Reading mutations in a minibinder for a phage tail assembly chaperone

The target is a phage tail assembly chaperone protein. Its site combines a stretch of beta strand with neighbouring helices and a loop. All structures and binding outcomes here are computed predictions, and none comes from an experiment.

Target sequence: MTTFDWKILEISADGDLITHAKYHVTAEADTGEKVETEGNWWFSDKILKKPFAEITEADVALWIENETTQNGVNLIKSRLEEQLASLQGNGVVVAPWLPQKFVPKV

Starting binder, 85 residues: QKYKYKYPEKKIRNFEIEVPGYGVLVDVEWEIDEDGEIEIDAIYPSPQEGYGEDKNGNEKLYPVSEEEFEYLFPYVLAEVERRLQ

Predicted structure:
């Protein structure tokens, strides 16, 4: 079970309409492995979903998650889960002939 | 292969950067290896730039080409070093 933790580091606005957010997402496996990402999202719809003073960190995180979900798959979370699987060693192994950060056995 | 890659205690980190002359944001996957050295594991176009599809029609990020990686690498490495200060 992967746990995701969202933080919104910065927001930009045009008046009361949020136009951009800088986010940080940490994914943690129940076995203890962690991955993190820091990214930027520019909102395509200038959003009047609630008054600016009422907007919370959770609101912005949800809006980013909704806009980054395509065909039922959240692209940010999916990438983090792939990286967790790599750290766990249970999934895909990288073949030694592919470009890598080291080449131990040729 | 007769052996398995061991689980490192290390943390994989990702960030986005805009590189002069490249024209789009890139998403950098990096870590500190077991020797304490920086490894730039992969560079991808930012998710906002769009995704390709795999054989099954699922959306997937593909890494930048080798030529693009060589161009981006010095900028990406400098940014990682700045973040580590």
């Amino acid at each position: 079970m992967t746990t995701f933790d969202w933080k919104i580091l910065e927001i930009s606005a045009d008046g009361d309409l949020i136009t951009h957010a800088k986010y940080h997402v940490t994914a943690e496996a129940d076995t203890g492995e962690k991955v993190e990402t820091e990214g930027n999202w520019w909102f395509s719809d200038k959003i009047l979903k609630k008054p600016f003073a009422e907007i919370t960190e959770a609101d912005v995180a949800l809006w980013i998650e909704n806009e980054t979900t395509q065909n039922g798959v959240n692209l940010i979370k999916s990438r983090l889960e792939e990286q967790l699987a790599s750290l766990q060693g249970n999934g895909v192994v990288v073949a030694p002939w592919l470009p890598q950060k080291f080449v131990p056995k040729v | 292969q007769k052996y398995k890659y061991k689980y490192p205690e290390k943390k994989i980190r990702n960030f986005e950067i805009e590189v002069p002359g490249y024209g789009v944001l890139v998403d950098v996957e990096w870590e500190i290896d077991e020797d304490g050295e920086i490894e730039i594991d992969a560079i991808y176009p930012s998710p906002q730039e769009g995704y390709g599809e795999d054989k099954n029609g699922n959306e997937k990020l593909y890494p930048v080409s080798e030529e693009e990686f060589e161009y981006l690498f010095p900028y990406v490495l400098a940014e990682v070093e700045r973040r580590l200060q």

The binder's first strand pairs with the target backbone at Glu36 and Glu38. Each variant is made from, and compared with, the best design so far, and its mutations are carried forward only where stated.

Binder Arg83, in the helix, forms a salt bridge with target Glu38 but lies near the like-charged target Lys22. What does Arg83His do? It is expected to reduce affinity, and no reliable complex emerges. Shorter and mostly neutral, histidine probably cannot sustain the bridge.

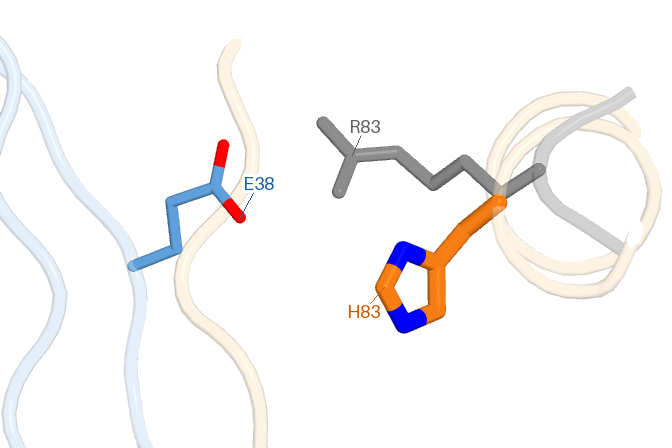
Arg83His beside target Glu38, with the old side chain gray, the new one orange and target residues blue. In every panel, a dashed line is a polar contact in that particular model; some don't hold up in repeat predictions, and the text doesn't count them.

What about Tyr7Thr, at a binder loop position with no lasting target contact? Predicted affinity is about the same. The binder shifts and its Glu16 gains a hydrogen bond to target Asn40, but threonine, like tyrosine, stays out of the interface.

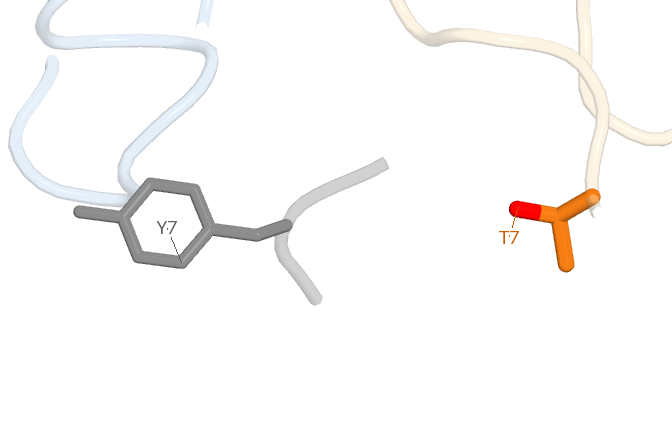
Tyr7Thr, with the old binder overlaid on the new pose and no target residue close enough to draw.

In the first strand, binder Ile12 rests against target Gln83 and Leu87, while binder Glu16 follows target Glu38 to Asn40. How do Ile12Leu and Glu16Ile fare alongside Tyr7Trp? The variant is inferior by the score and cannot be placed with confidence. Reshaping two strand contacts may spoil the fit, though no mutation is isolated.

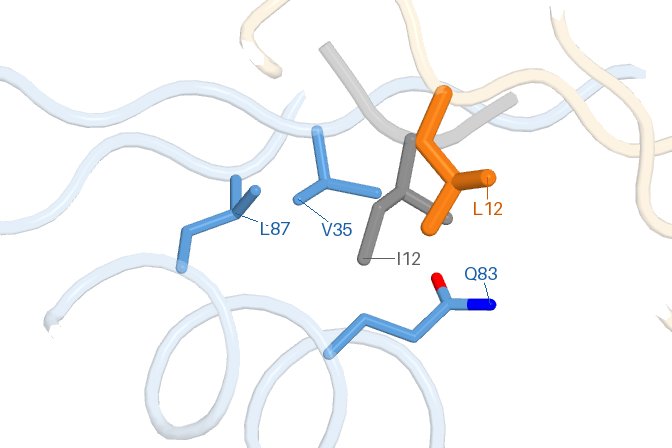
Ile12Leu with target Val35, Gln83 and Leu87.

On the binder's strands, Arg13 forms a salt bridge with target Glu36, Phe15 grazes target Glu38, and Glu29 bonds with target Arg79 and Gln83. What follows from Arg13Lys, Phe15Asp and Glu29Arg? Together they are expected to hurt, leaving the binding mode uncertain. One plausible cause is repulsion between the new arginine and target Arg79.

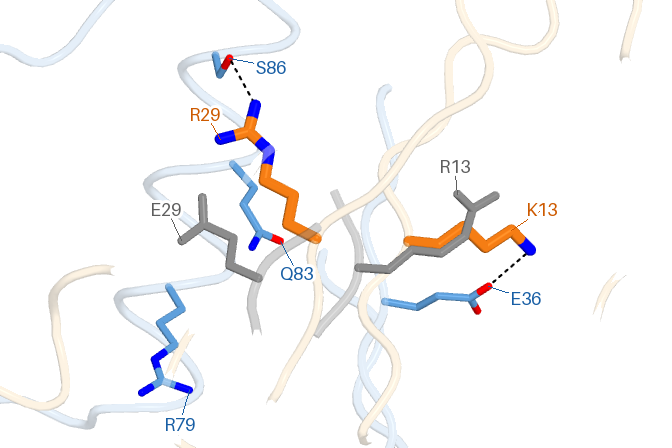
Glu29Arg and Arg13Lys with target Glu36, Arg79, Gln83 and Ser86.

What if Ile12Glu and Phe15Tyr alter the first strand, while Glu39Arg changes a third-strand residue outside the interface? Reduced affinity is expected, with no dependable pose. Putting a charge against target Leu87 is likely costly, although the other mutations may contribute.

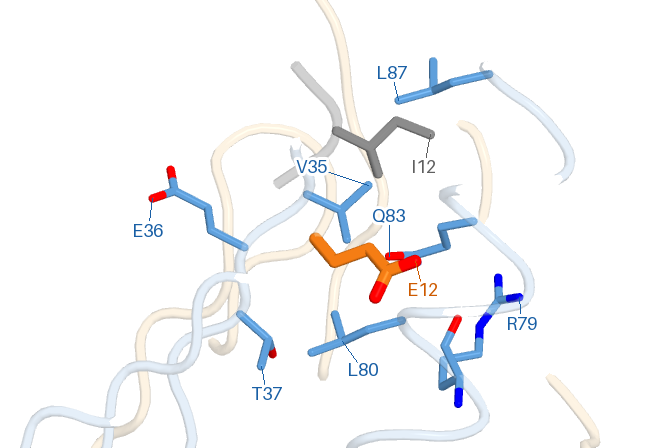
Ile12Glu overlaid on the earlier pose, near target Val35, Gln83 and Leu87.

Binder Glu31, in the second strand, makes no stable contact. How does Glu31Trp do with Ile12Asn and Arg13Trp? This set is inferior by the score, and its placement is unresolved. It may suffer from giving up both hydrophobic packing and a salt bridge to target Glu36.

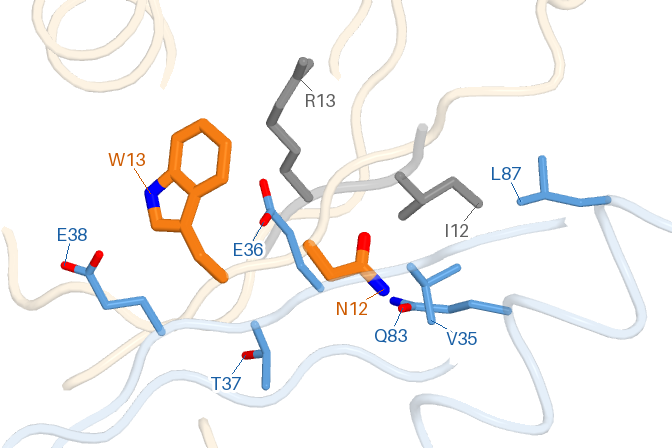
Ile12Asn and Arg13Trp overlaid on the earlier pose, near target Glu36, Gln83 and Leu87.

Binder Gln48, in a loop, lies against target Trp41 and Trp42 and hydrogen bonds to the latter's backbone. Does Gln48Asn matter? The score hardly moves. Asparagine keeps those contacts and also bonds to the backbone of target Asn40, so either amide seems to suit this spot.

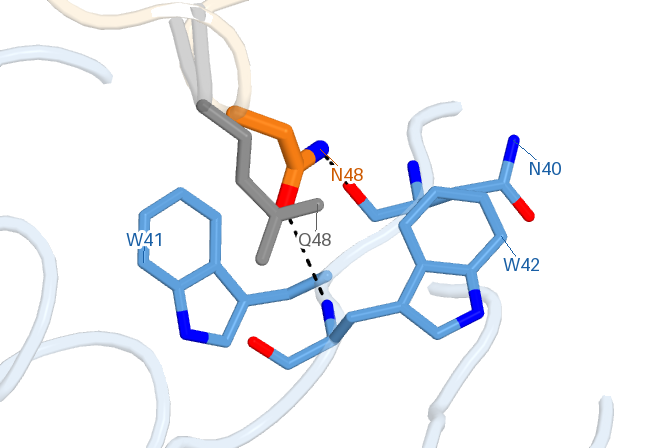
Gln48Asn with target Asn40, Trp41 and Trp42.

Binder Glu59, in the fifth strand, only brushes target Leu75. What comes of combining Glu59Gln, Tyr7Thr and Ile12His? The combination is expected to hurt, and yields no convincing complex. Tyr7Thr is tolerated alone, so suspicion falls on the others, especially the polar ring replacing isoleucine.

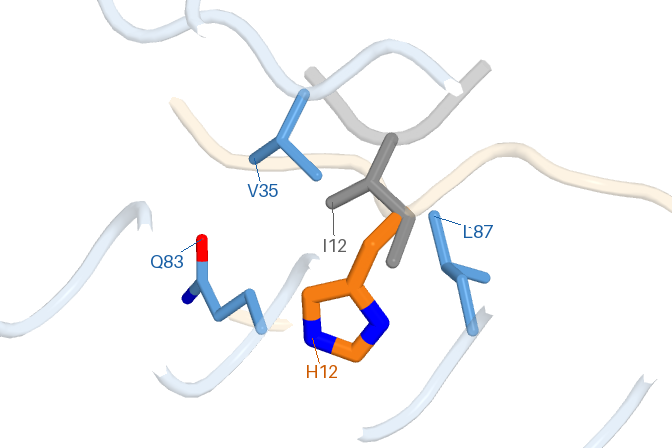
Ile12His with target Val35, Gln83 and Leu87.

Binder Lys11, just before the first strand, touches target Glu36 and forms a salt bridge with it. What does Lys11Met do? It is expected to enhance affinity greatly, and is carried forward. Methionine lies across target Lys34, Val35 and Glu36, and binder Glu16 gains a hydrogen bond to target Asn40. Broader nonpolar packing apparently outweighs a salt bridge that must compete with water.

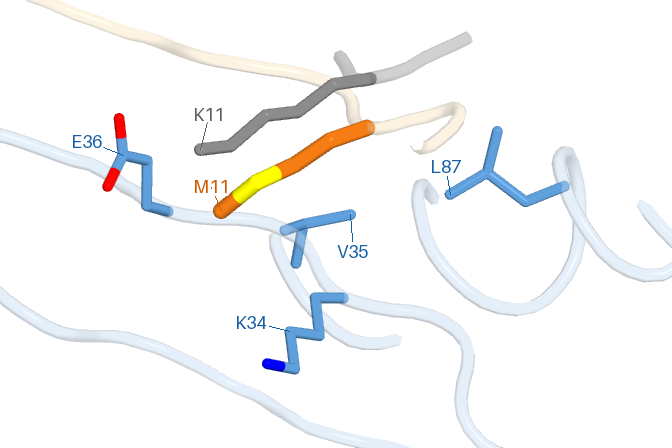
Lys11Met with target Lys34, Val35, Glu36 and Leu87.

Binder Ile12 now also touches target Val35, while binder Glu16 and Gln48 bond to target Asn40 and Trp42, respectively. How do Ile12Thr, Glu16Ser and Gln48Val fare? The variant is far inferior by the score, without a trustworthy pose. Smaller side chains may loosen all three patches at once.

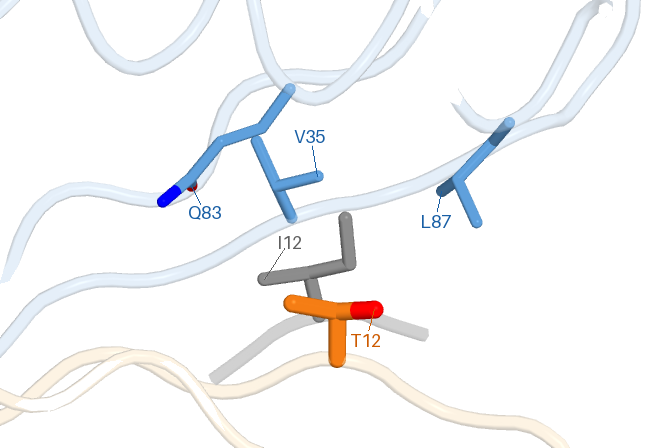
Ile12Thr overlaid on the earlier pose, with target Val35, Gln83 and Leu87.

Binder Leu61, in a loop, and Phe73, in the helix, scarcely reach target Arg79 and Val106, respectively. What happens with Leu61Val, Phe73Glu and Ile12Val? They are expected to reduce affinity sharply. Binder Val12 pairs with the target backbone and touches Leu87, but no longer packs against Val35 or Gln83. Both faint contacts vanish, and target Arg79 loses its bridge to binder Glu29 while meeting binder Asp27. Thinner packing at position 12 may explain part of the loss.

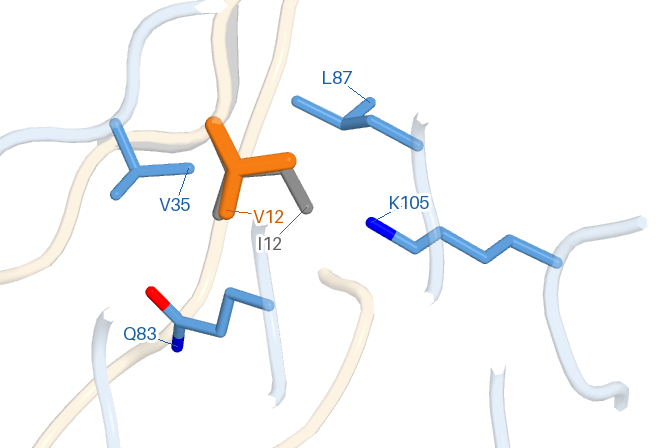
Ile12Val with target Val35, Gln83, Leu87 and Lys105.

Binder Tyr44, in the third strand, leans on target Arg79. What is the effect of Tyr44Gln? Expected affinity is essentially unchanged. Glutamine only skims Arg79 and the bridge from binder Glu29 is lost, suggesting that neither contact is essential.

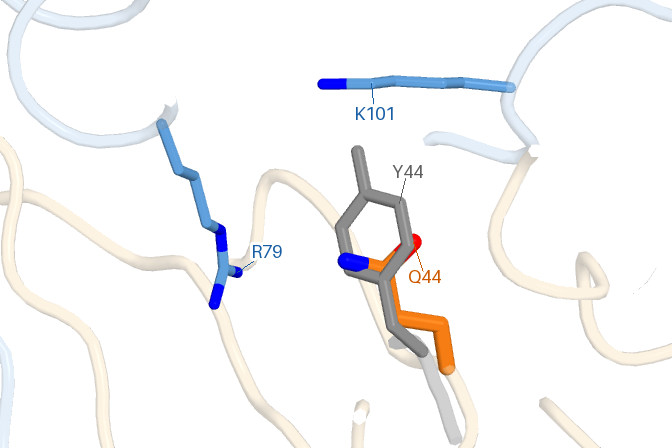
Tyr44Gln with target Arg79 and Lys101.

Binder Glu16 hydrogen bonds with target Glu38 and Asn40 and covers Gly39. Does removing its charge with Glu16Gln matter? The two designs are about level by the score. Glutamine retains these contacts, so the charge seems dispensable. Binder Gln48 meanwhile moves its hydrogen bond from the backbone of target Trp42 to that of Asn40.

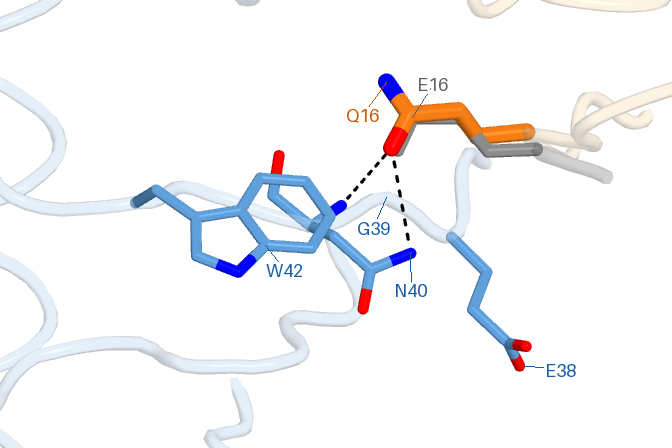
Glu16Gln with target Glu38, Gly39, Asn40 and Trp42.

Binder Glu9, in a loop, lightly touches target Lys34. How does Glu9Asp do with Ile12Leu and, beside the target tryptophans, Gln48Gly? The trio is expected to hurt. Leucine keeps isoleucine's partners, but aspartate and glycine make no lasting contact, the pose shifts, and binder Met11 leaves target Val35. Lost packing on the tryptophans is a plausible, unproven cause.

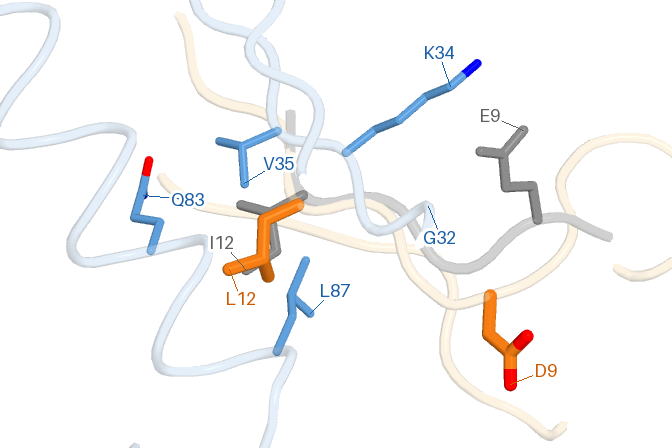
Ile12Leu and Glu9Asp with target Gly32, Lys34, Val35, Gln83 and Leu87.

In the binder's loops, Lys10 rests on target Leu87 and Val24 has no steady partner, while binder Glu59 now hydrogen bonds to target Gln70. What do Lys10Pro, Val24Pro and Glu59Pro bring? The variant is far superior by the score, and all three are carried forward. In a shifted pose, binder Pro59 nestles against target Gln70, Val73 and Leu75, whereas Pro10 only grazes target Lys34 and Pro24 stays off the interface. Binder Pro47, Glu53 and Asn56 gain contacts with target Leu75, Gln70 and Asn71, respectively. Binder Glu16 loses its backbone bond to target Glu38, and binder Glu29 and Tyr44 give up their bridge and packing with target Arg79. Proline's nonpolar ring probably suits the Val73 and Leu75 patch, and a stiffer backbone may also help.

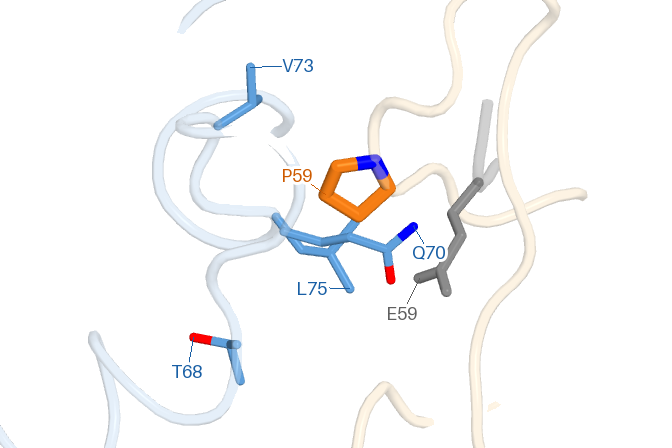
Glu59Pro with target Thr68, Gln70, Val73 and Leu75.

What if Pro10Lys restores lysine where proline grazes target Lys34? It is expected neither to help nor to hurt, so proline stays. Lysine again meets target Leu87. The preceding gain therefore seems to rest on Glu59Pro, Val24Pro or both.

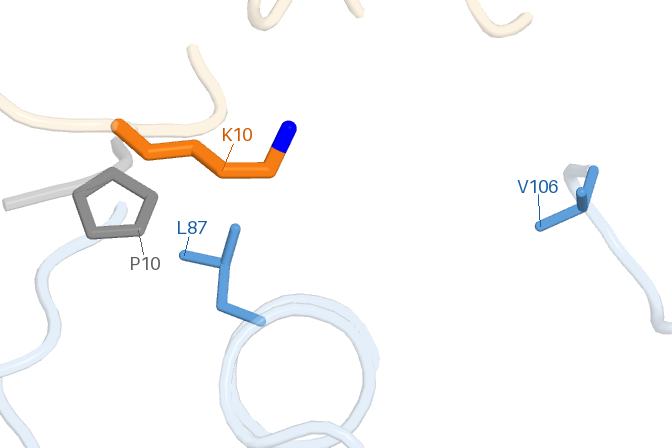
Pro10Lys with target Leu87 and Val106.

The best design overall carries Lys10Pro, Lys11Met, Val24Pro and Glu59Pro. It is far superior to the start by the score, and its interface is predicted with confidence.

Final binder: QKYKYKYPEPMIRNFEIEVPGYGPLVDVEWEIDEDGEIEIDAIYPSPQEGYGEDKNGNPKLYPVSEEEFEYLFPYVLAEVERRLQ

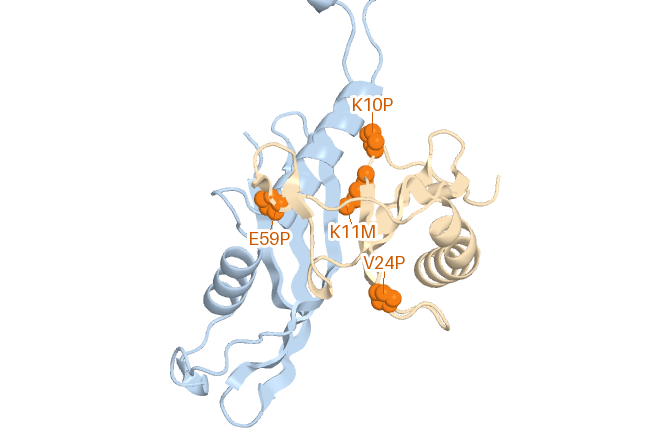
The final complex, with the target pale blue, the binder pale orange and side chains that differ from the start as orange spheres.

The predictions favor a binder strand paired with target Glu36 to Glu38, flanked by nonpolar packing. On the binder, that means methionine at 11, isoleucine at 12 against target Val35, Gln83 and Leu87, and Asn14 supplying hydrogen bonds. They also favor binder Arg83 opposite target Glu38, an amide at 48 beside the target tryptophans, and prolines at 24 and 59 taken together, the latter against target Val73 and Leu75. Binder position 16 accepts glutamate or glutamine, and positions 7, 10 and 44 tolerate the single mutations tried.

The predictions argue against histidine at binder position 83. Less directly, they discourage replacing binder Ile12 or Arg13, removing the amide at 48, or putting a positive charge opposite target Arg79: every such variant is inferior by the score, but each also carries other mutations.